# Shaping a minibinder to a MarR-type protein

The binder covered a mostly helical surface of an HTH marR-type domain-containing protein from Bacillaceae, where aromatic and aliphatic side chains lay among polar and charged ones. All structures and binding outcomes described here were computed, not measured.

Target sequence: MFNPKEMEWLERVQEKTILFKRKVSLLVKENLEPLGITPFQLQILWLLGKDGEMGTTQLAEKLKVKPSAVTMGTNQLHKRGWLNRIHLESDRRQIRITLTAEGERLLMKAKGTHNQLASELFSCFDEKELADFFCLVDKLEQNTFVK

Starting binder, 63 residues: ESKKLAFALGKFVIALLGNGSPEEELEEPFRELVKVIEESTGKEKSDEDKDRLYEMALRIYRQ

The predicted pose of the binder on its target:
């Protein structure tokens, strides 16, 4: 059980963690805005680029969302010419989705903005500060209190 | 040297917290970050420890 000063530190860590998570999410969203896509739409493009042609049900399962969310996300990408929709002749209820050439170029641009952000996100730390940070993380990892 | 570690950390954090990467894209930046840390510190982690840490990362991603 923590004493009052340790409880103050725990609350500060929780607050900073939440704020940092929100900052990272906002930076990604802002980096994608000029490309005309949301972070969720980027996840769709990314899976299609990695795994190739997929159905909406497969996308929904991989993204852990309802199929309606995938339909909404892909409608805008389709209208902009970034993906194709193909109805299977054997079952016209089944839609297969693939990237267009423009969709692949957009995906590569989006990955580039992620790489740029990655190079900048921790640039405020010098080598010693990064080493000290990971040393402190190692101490926390070895703490039996944290399972 | 410091750029390599900062970049690996940045890629992992963006994959973990950024909401633009699918879940299966988390493992590669995680493994790379661990590798870069091992090279920087000279301390090698067991495969069991790496797997446990990755499972913790997945729990964070899924929140």
């Amino acid at each position: 059980m923590f004493n009052p000063k340790e409880m103050e530190w725990l609350e500060r860590v929780q607050e900073k963690t939440i704020l940092f998570k929100r900052k990272v999410s906002l930076l990604v969203k802002e980096n994608l805005e000029p490309l005309g896509i949301t972070p969720f739409q980027l996840q769709i493009l990314w899976l299609l680029g990695k795994d190739g042609e997929m159905g909406t049900t497969q996308l929904a399962e991989k993204l852990k969302v309802k199929p309606s969310a995938v339909t909404m996300g892909t409608n805008q990408l389709h209208k902009r010419g970034w993906l194709n929709r193909i109805h299977l002749e054997s079952d016209r209820r089944q839609i297969r989705i693939t990237l267009t050439a423009e969709g692949e170029r957009l995906l590569m641009k989006a990955k580039g903005t992620h790489n740029q952000l990655a190079s900048e996100l921790f640039s405020c730390f010098d080598e010693k500060e990064l080493a000290d940070f990971f040393c402190l993380v190692d101490k926390l990892e070895q703490n039996t209190f944290v399972k | 040297e410091s750029k390599k570690l900062a970049f690996a950390l940045g890629k992992f954090v963006i994959a973990l917290l950024g909401n633009g990467s699918p879940e299966e894209e988390l493992e590669e930046p995680f493994r790379e970050l661990v590798k870069v840390i091992e090279e920087s510190t000279g301390k090698e982690k067991s495969d069991e420890d790496k797997d446990r840490l990755y499972e913790m990362a997945l729990r964070i991603y899924r929140q």

The binder had three helices. Helix 1 lay along the target's F20, V24, A118, F122 and F134, while the following loop and the start of helix 2 met the target's Q43, W46 and nearby lysines. Each design added swaps to the running best, initially this starting binder, and was compared with it.

## The loop and its flanking helices

N19G seemed to enhance predicted affinity. The binder's loop residue N19 had hydrogen-bonded to target S25 and, through its backbone, to target Q43. Glycine kept only the backbone bond. The gain may have come from glycine's freedom to adopt turns that strain other residues. This design became the running best.

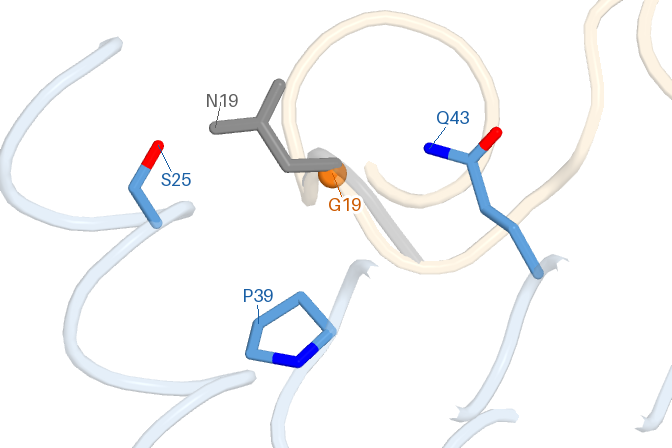
Binder swap N19G near target S25, P39 and Q43, with the old side chain gray, the new one orange and target residues blue. The close-ups each come from a single predicted structure, whose polar contacts are dashed; the description keeps to bonds found in a majority of the models.

Introducing G18F/E23V/I37L was predicted to lower binding sharply, and no reliable bound structure emerged. In the binder, G18 had grazed target V24, S25, V28 and P39, E23 had formed a salt bridge with target K64, and I37 had rested against target F134. Phenylalanine may not have fitted at the end of helix 1, and valine could not keep the salt bridge, but the effects were inseparable.

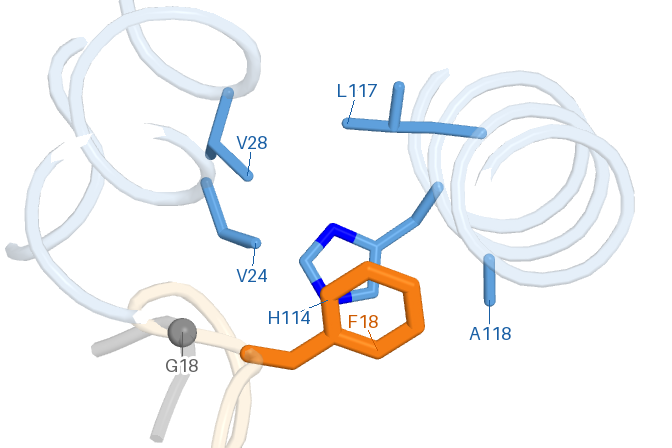
Binder swap G18F with target V24, V28, H114, L117 and A118.

E25Y/Y61E likely made the binder far looser than the running best, and the model could not place it with confidence. Binder E25 in helix 2 had lain against target W46 and paired with target K50, while Y61 in helix 3 had brushed target Q43. Losing the charge pair could have mattered, as could replacing an aromatic ring that perhaps supported the binder's fold.

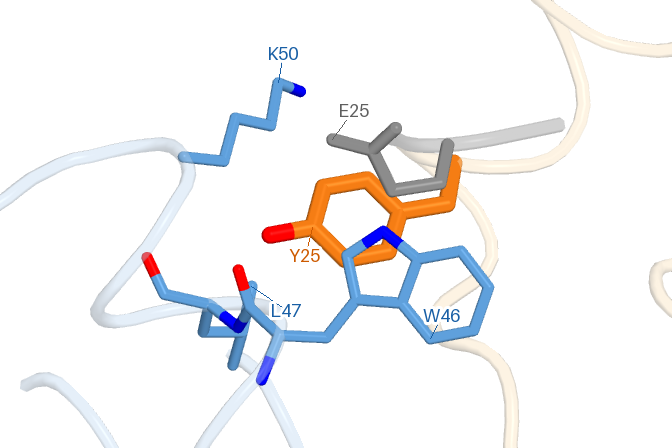
Binder swap E25Y with target W46, L47 and K50.

For the G20Q variant, predicted binding was weaker than that of the running best. The loop glycine had only skimmed the target around P39, Q43 and H114. Glutamine pressed against target V28, P39, L42 and H114 and hydrogen-bonded to H114, and binder K11 gained a bond to target N115. These added contacts did not explain the loss. Possibly the turn needed glycine's flexibility, or burying a polar amide cost more than it returned.

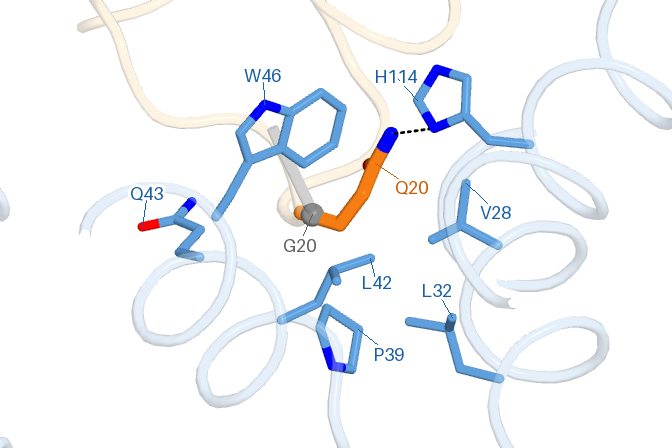
Binder swap G20Q with target V28, P39, L42, Q43, W46 and H114.

## The hydrophobic face of helix 1

Carrying A6K/L9H/L33M, the binder was expected to attach much less firmly, and its position on the target became uncertain. Binder A6 had touched target F122, L9 had sat between target F122 and F134, and L33 had just reached F134. A polar histidine between phenylalanines was a plausible cause, though it was not tested alone.

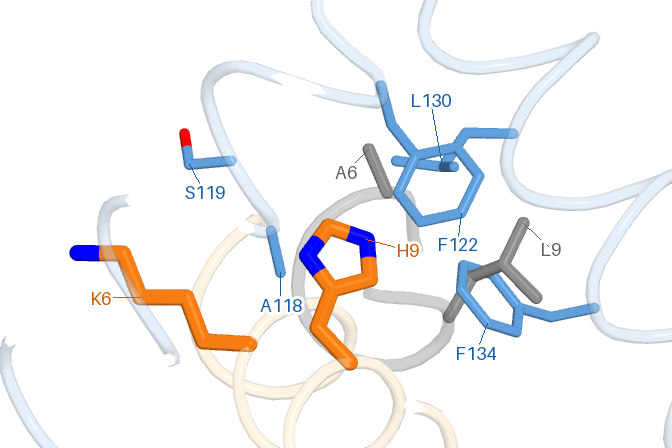
Binder swaps L9H and A6K with target A118, S119, F122, L130 and F134.

I14V/I37M seemed to enhance predicted affinity. Valine, shorter by a carbon, kept the binder's contacts with target H114, L117 and A118 but no longer reached target L121. Methionine in helix 2 met target F134, as isoleucine had. Both sites stayed hydrophobic and may simply have fitted more comfortably, although the contacts singled out neither. Both swaps were carried forward.

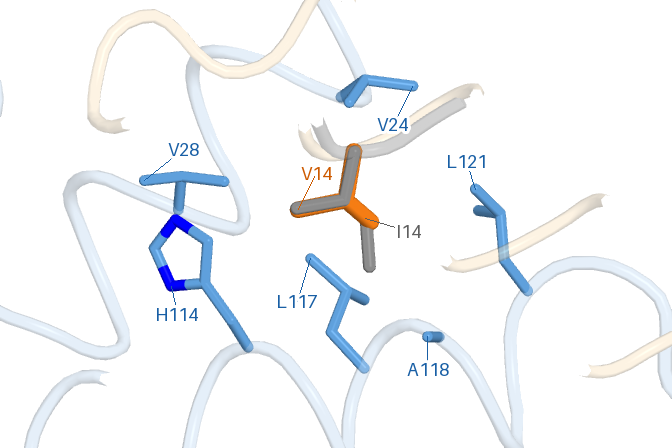
Binder swap I14V with target V24, V28, H114, L117, A118 and L121.

Introducing L9W/G18I/E24W was predicted to lower binding severely, leaving no dependable model of the complex. Binder L9 had nestled among target F122, F133 and F134, and G18 had lain close to target V24 and V28. Binder E24 had formed salt bridges with target K50 and K62, despite sitting near the like-charged target D51. Every swap added bulk, and E24W also removed a charge, so crowding and lost attraction were both possible.

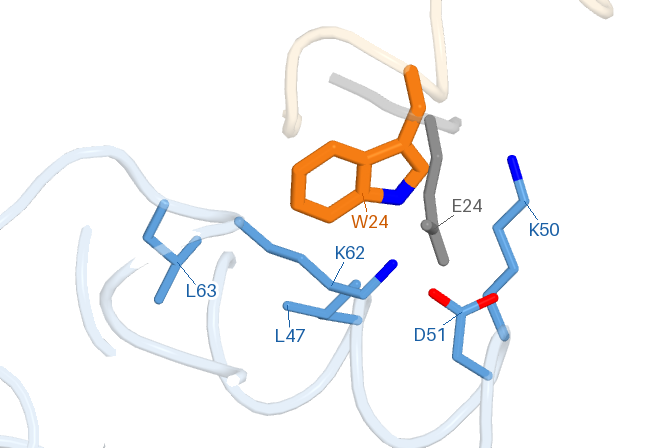
Binder swap E24W with target L47, K50, D51, K62 and L63.

L17T likely made the binder much looser than the running best. Near the end of helix 1, leucine had reached target F20, K21 and V24, whereas threonine reached only V24. The binder shifted: its G19 and P22 lost contact with target Q43, while the backbones of its G18 and I60 found bonds to target Q43 and K21, respectively. This lone swap suggested that leucine's long nonpolar side chain held the helix in place.

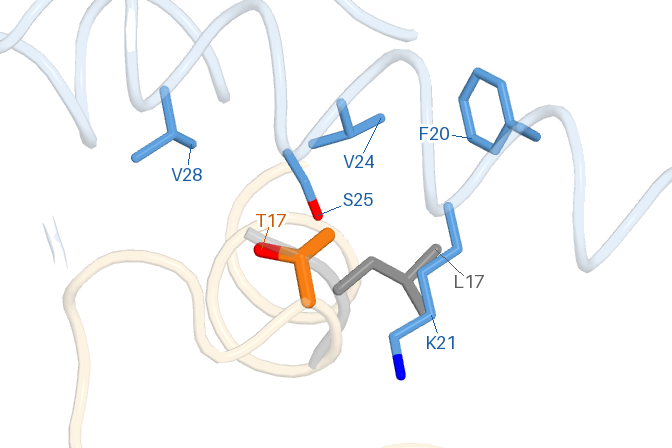
Binder swap L17T with target F20, K21, V24, S25 and V28.

## The edges of helix 1 and the adjoining loop

For the F7Y/G20Q variant, computed binding was far weaker than that of the running best. Tyrosine in helix 1 kept the binder's contacts with target A118 and S119 but lost target N115. Glutamine again lodged against target V28, P39 and L42 and bonded to target H114. G20Q had already been unfavorable alone. The added hydroxyl may have deepened the loss, but the running best had also changed since then.

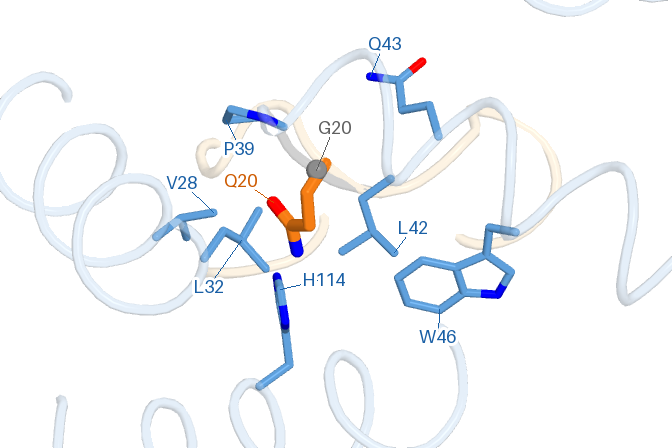
Binder swap G20Q with target V28, P39, L42, Q43, W46 and H114.

Carrying L5M/D49S, the binder was expected to attach more firmly. Leucine had touched target F134, and the longer methionine also reached target L130 and A131. In helix 3, D49 had made no lasting contact, whereas serine hydrogen-bonded to target E141. Binder V36 and M37 gained contacts with target F134 and V137, respectively, while binder L9 lost F134. Wider nonpolar coverage, removal of an acid near a target glutamate, or both could have helped. This design became the running best.

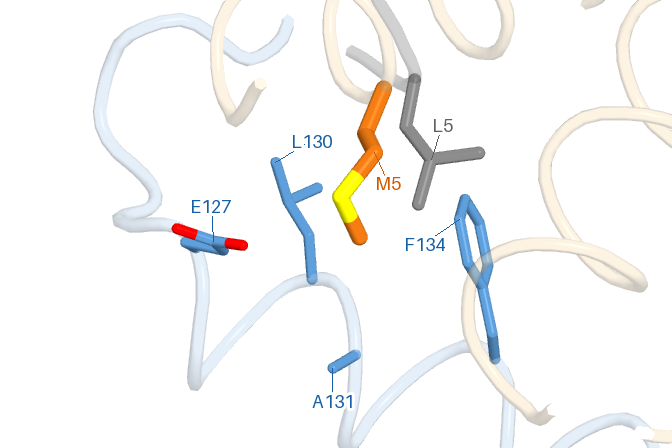
Binder swap L5M with target E127, L130, A131 and F134.

A6K/V13T/S21V seemed to enhance predicted affinity. Where alanine had touched target F122, lysine stretched along target F125 and L130 and hydrogen-bonded to the F125 backbone. Threonine, similar in shape to valine, kept target F20, L121 and F122 but lost target V24. In the loop, V21 stayed against target W46. The backbones of binder G20 and V21 now bonded to target Q43, and that of G19 switched from Q43 to target H114.

No individual swap could be credited, and all were carried forward. The result did show that lysine could be accommodated at binder position 6, pointing to L9H or L33M in the earlier A6K design.

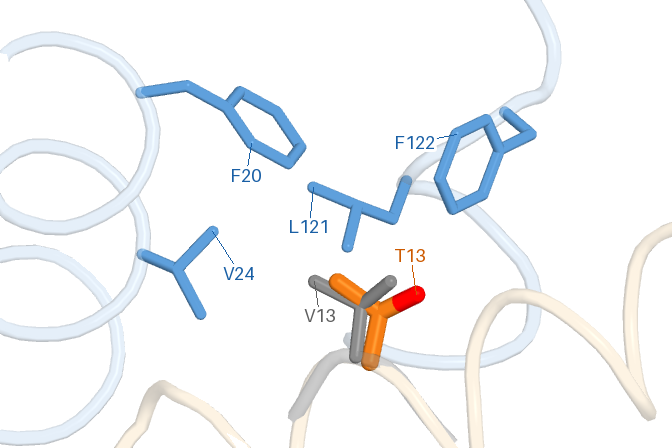
Binder swap V13T with target F20, V24, L121 and F122.

## The middle of helix 1 and its neighbors

Introducing G10A/G19A was predicted to lower binding greatly. Binder G10 had lightly touched target A118, L121 and F122, and alanine pressed against them. The backbone at binder position 19 reverted from target H114 to Q43, binder G20 lost its bond to Q43, and binder V14 left target A118. A methyl group could have wedged the helix outward, restricted the turn, or done both at their respective sites.

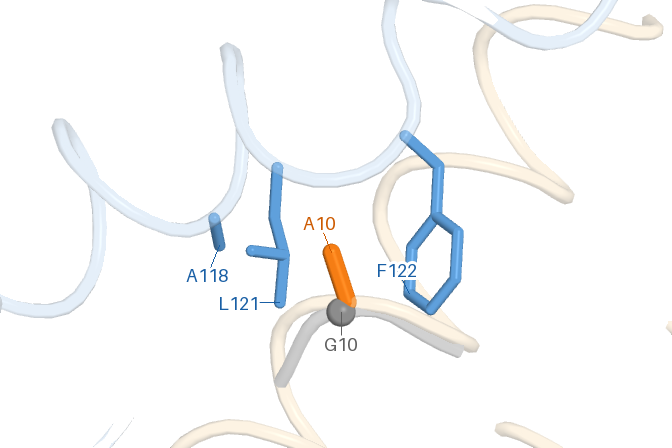
Binder swap G10A with target A118, L121 and F122.

V14S likely made the binder looser than the running best. Valine had covered target H114, L117 and A118, but serine retained only L117. The backbone bonds from binder G19 to target H114 and from binder G20 to target Q43 also disappeared, with G19 returning to Q43. Serine was probably too small and polar to fill this site and support the nearby loop.

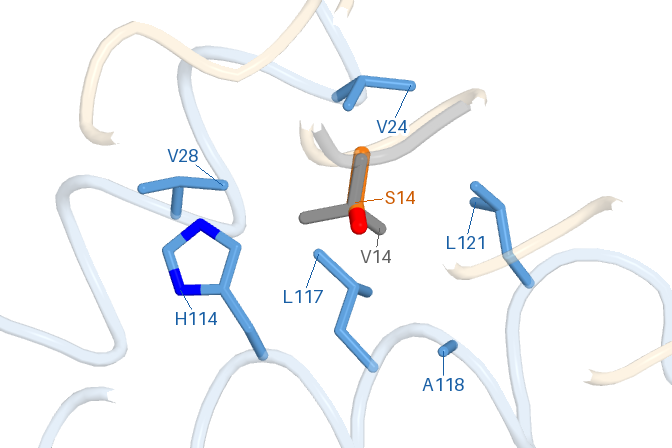
Binder swap V14S with target V24, V28, H114, L117, A118 and L121.

For the K11L/Q63P variant, modelled binding was weaker than that of the running best. Binder K11 had skimmed target N115 and A118, and leucine settled against A118. At the binder's C-terminus, proline lost glutamine's faint contact with target K21. Binder G19 lost its bond to target H114, and the salt bridges from binder E24 to target K50 and binder K45 to target E141 broke. The local changes did not readily explain these distant losses.

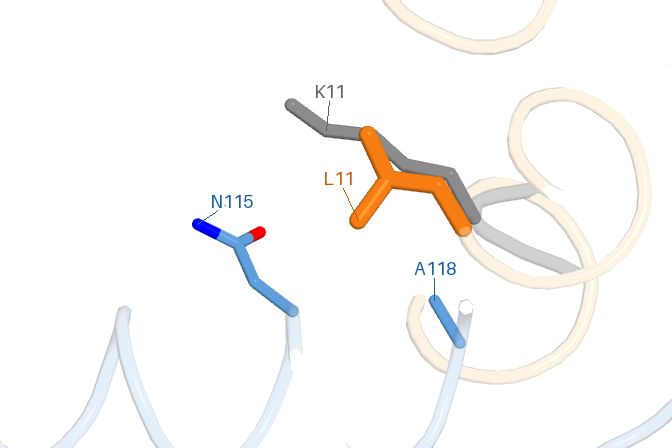
Binder swap K11L with target N115 and A118.

## Contacts on either side of the loop

Carrying V14Y/E25M, the binder was expected to attach far less firmly. Tyrosine kept target H114 and L117 but exchanged target A118 for V28. Methionine still lay against target W46 and K50, without the salt bridge. The loop lost its backbone bonds from binder G20 and V21 to target Q43, and binder G19 moved from target H114 to Q43. An oversized ring may have displaced the loop, although the missing charge could also have contributed.

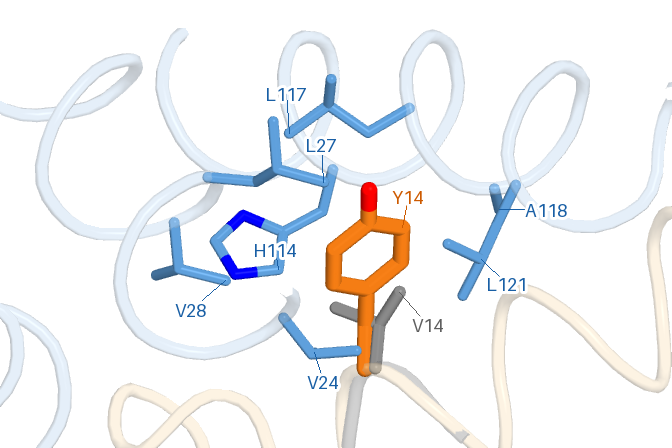
Binder swap V14Y with target V24, L27, V28, H114, L117, A118 and L121.

E25D seemed to leave predicted affinity essentially intact. The shorter aspartate lost contact with target W46 but preserved the salt bridge to target K50. Together with the designs containing E25Y and E25M, this suggested that charge mattered more than reach at this position. The running best kept E25.

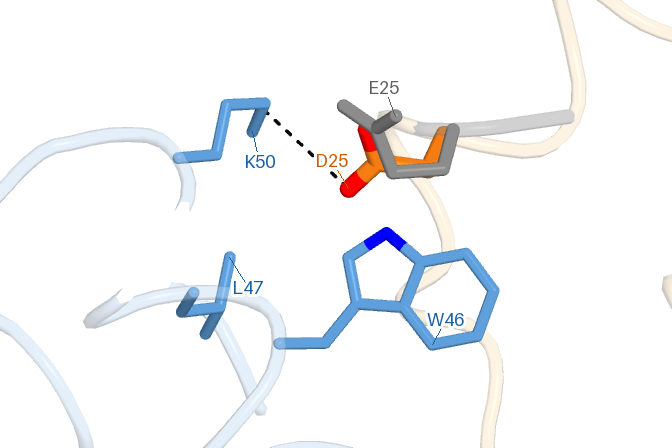
Binder swap E25D with target W46, L47 and K50.

Introducing F7L/G10L was predicted to lower binding steeply. Binder F7 had lain across target N115, A118 and S119, whereas L7 only brushed N115 and S119. L10 pushed against target A118, S119, L121 and F122, while binder K6 lost its side-chain packing against target F125 and binder T13 left target L121. As with G10A, a side chain at position 10 may have lifted the helix, but the loss of the ring could not be discounted.

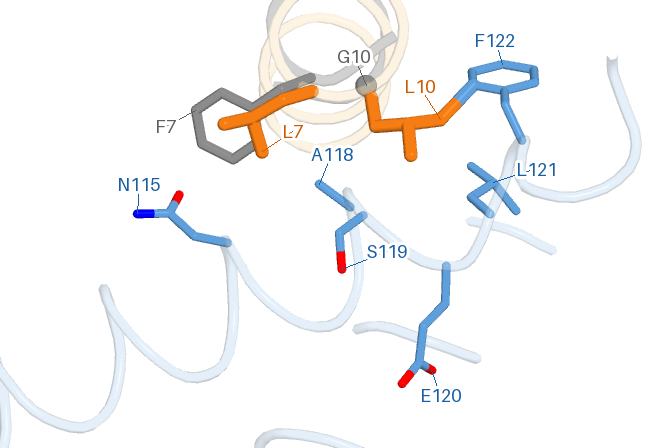
Binder swaps G10L and F7L with target N115, A118, S119, L121 and F122.

F7N/V21S likely made the binder looser than the running best. Asparagine merely grazed target A118 and S119, where phenylalanine had made broad contact. Serine stayed beside target W46, but the backbone bonds from binder positions 20 and 21 to target Q43 were lost, as was the bond from binder G19 to target H114. Both swaps replaced a nonpolar side chain with a smaller polar one, and either could have loosened the fit.

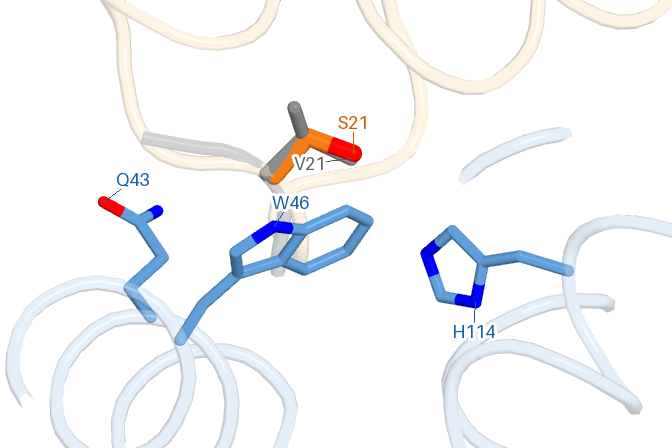
Binder swap V21S with target Q43, W46 and H114.

## What the target favored

The best design carried L5M/A6K/V13T/I14V/N19G/S21V/I37M/D49S. It was predicted to bind far better than the starting binder, with a confidently modelled interface.

Its sequence: ESKKMKFALGKFTVALLGGGVPEEELEEPFRELVKVMEESTGKEKSDESKDRLYEMALRIYRQ

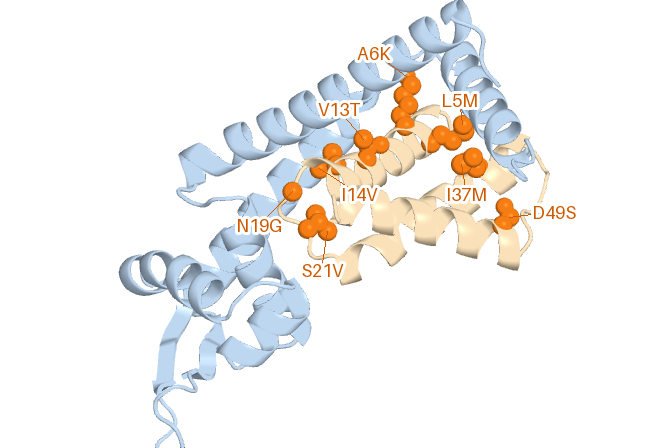
The final complex, with the target pale blue, the binder pale orange and side chains that differ from the start shown as orange spheres.

The predictions favored a closely fitted, largely nonpolar helix 1. Lone swaps gave the clearest evidence: leucine at binder position 17 against target F20, K21 and V24, and a compact hydrophobic residue at position 14 against target H114, L117 and A118. Combined swaps supported binder M5, L9 and M37 around target F134, F7 over target A118 and S119, and glycine at positions 10 and 18, where space appeared limited. Binder K6 and T13 were accommodated beside target F125 and F122, respectively.

In the loop, the predictions favored glycine at binder positions 19 and 20, followed by V21, an arrangement that offered backbone hydrogen bonds to target H114 and Q43. They were also consistent with keeping acids at binder positions 23 to 25, facing target K50, K62 and K64, and with binder K45 and S49 facing target E141. They argued against shrinking the hydrophobic anchors into polar residues, enlarging the glycines, or trading those acids for uncharged bulk, even when a new side chain made more contacts.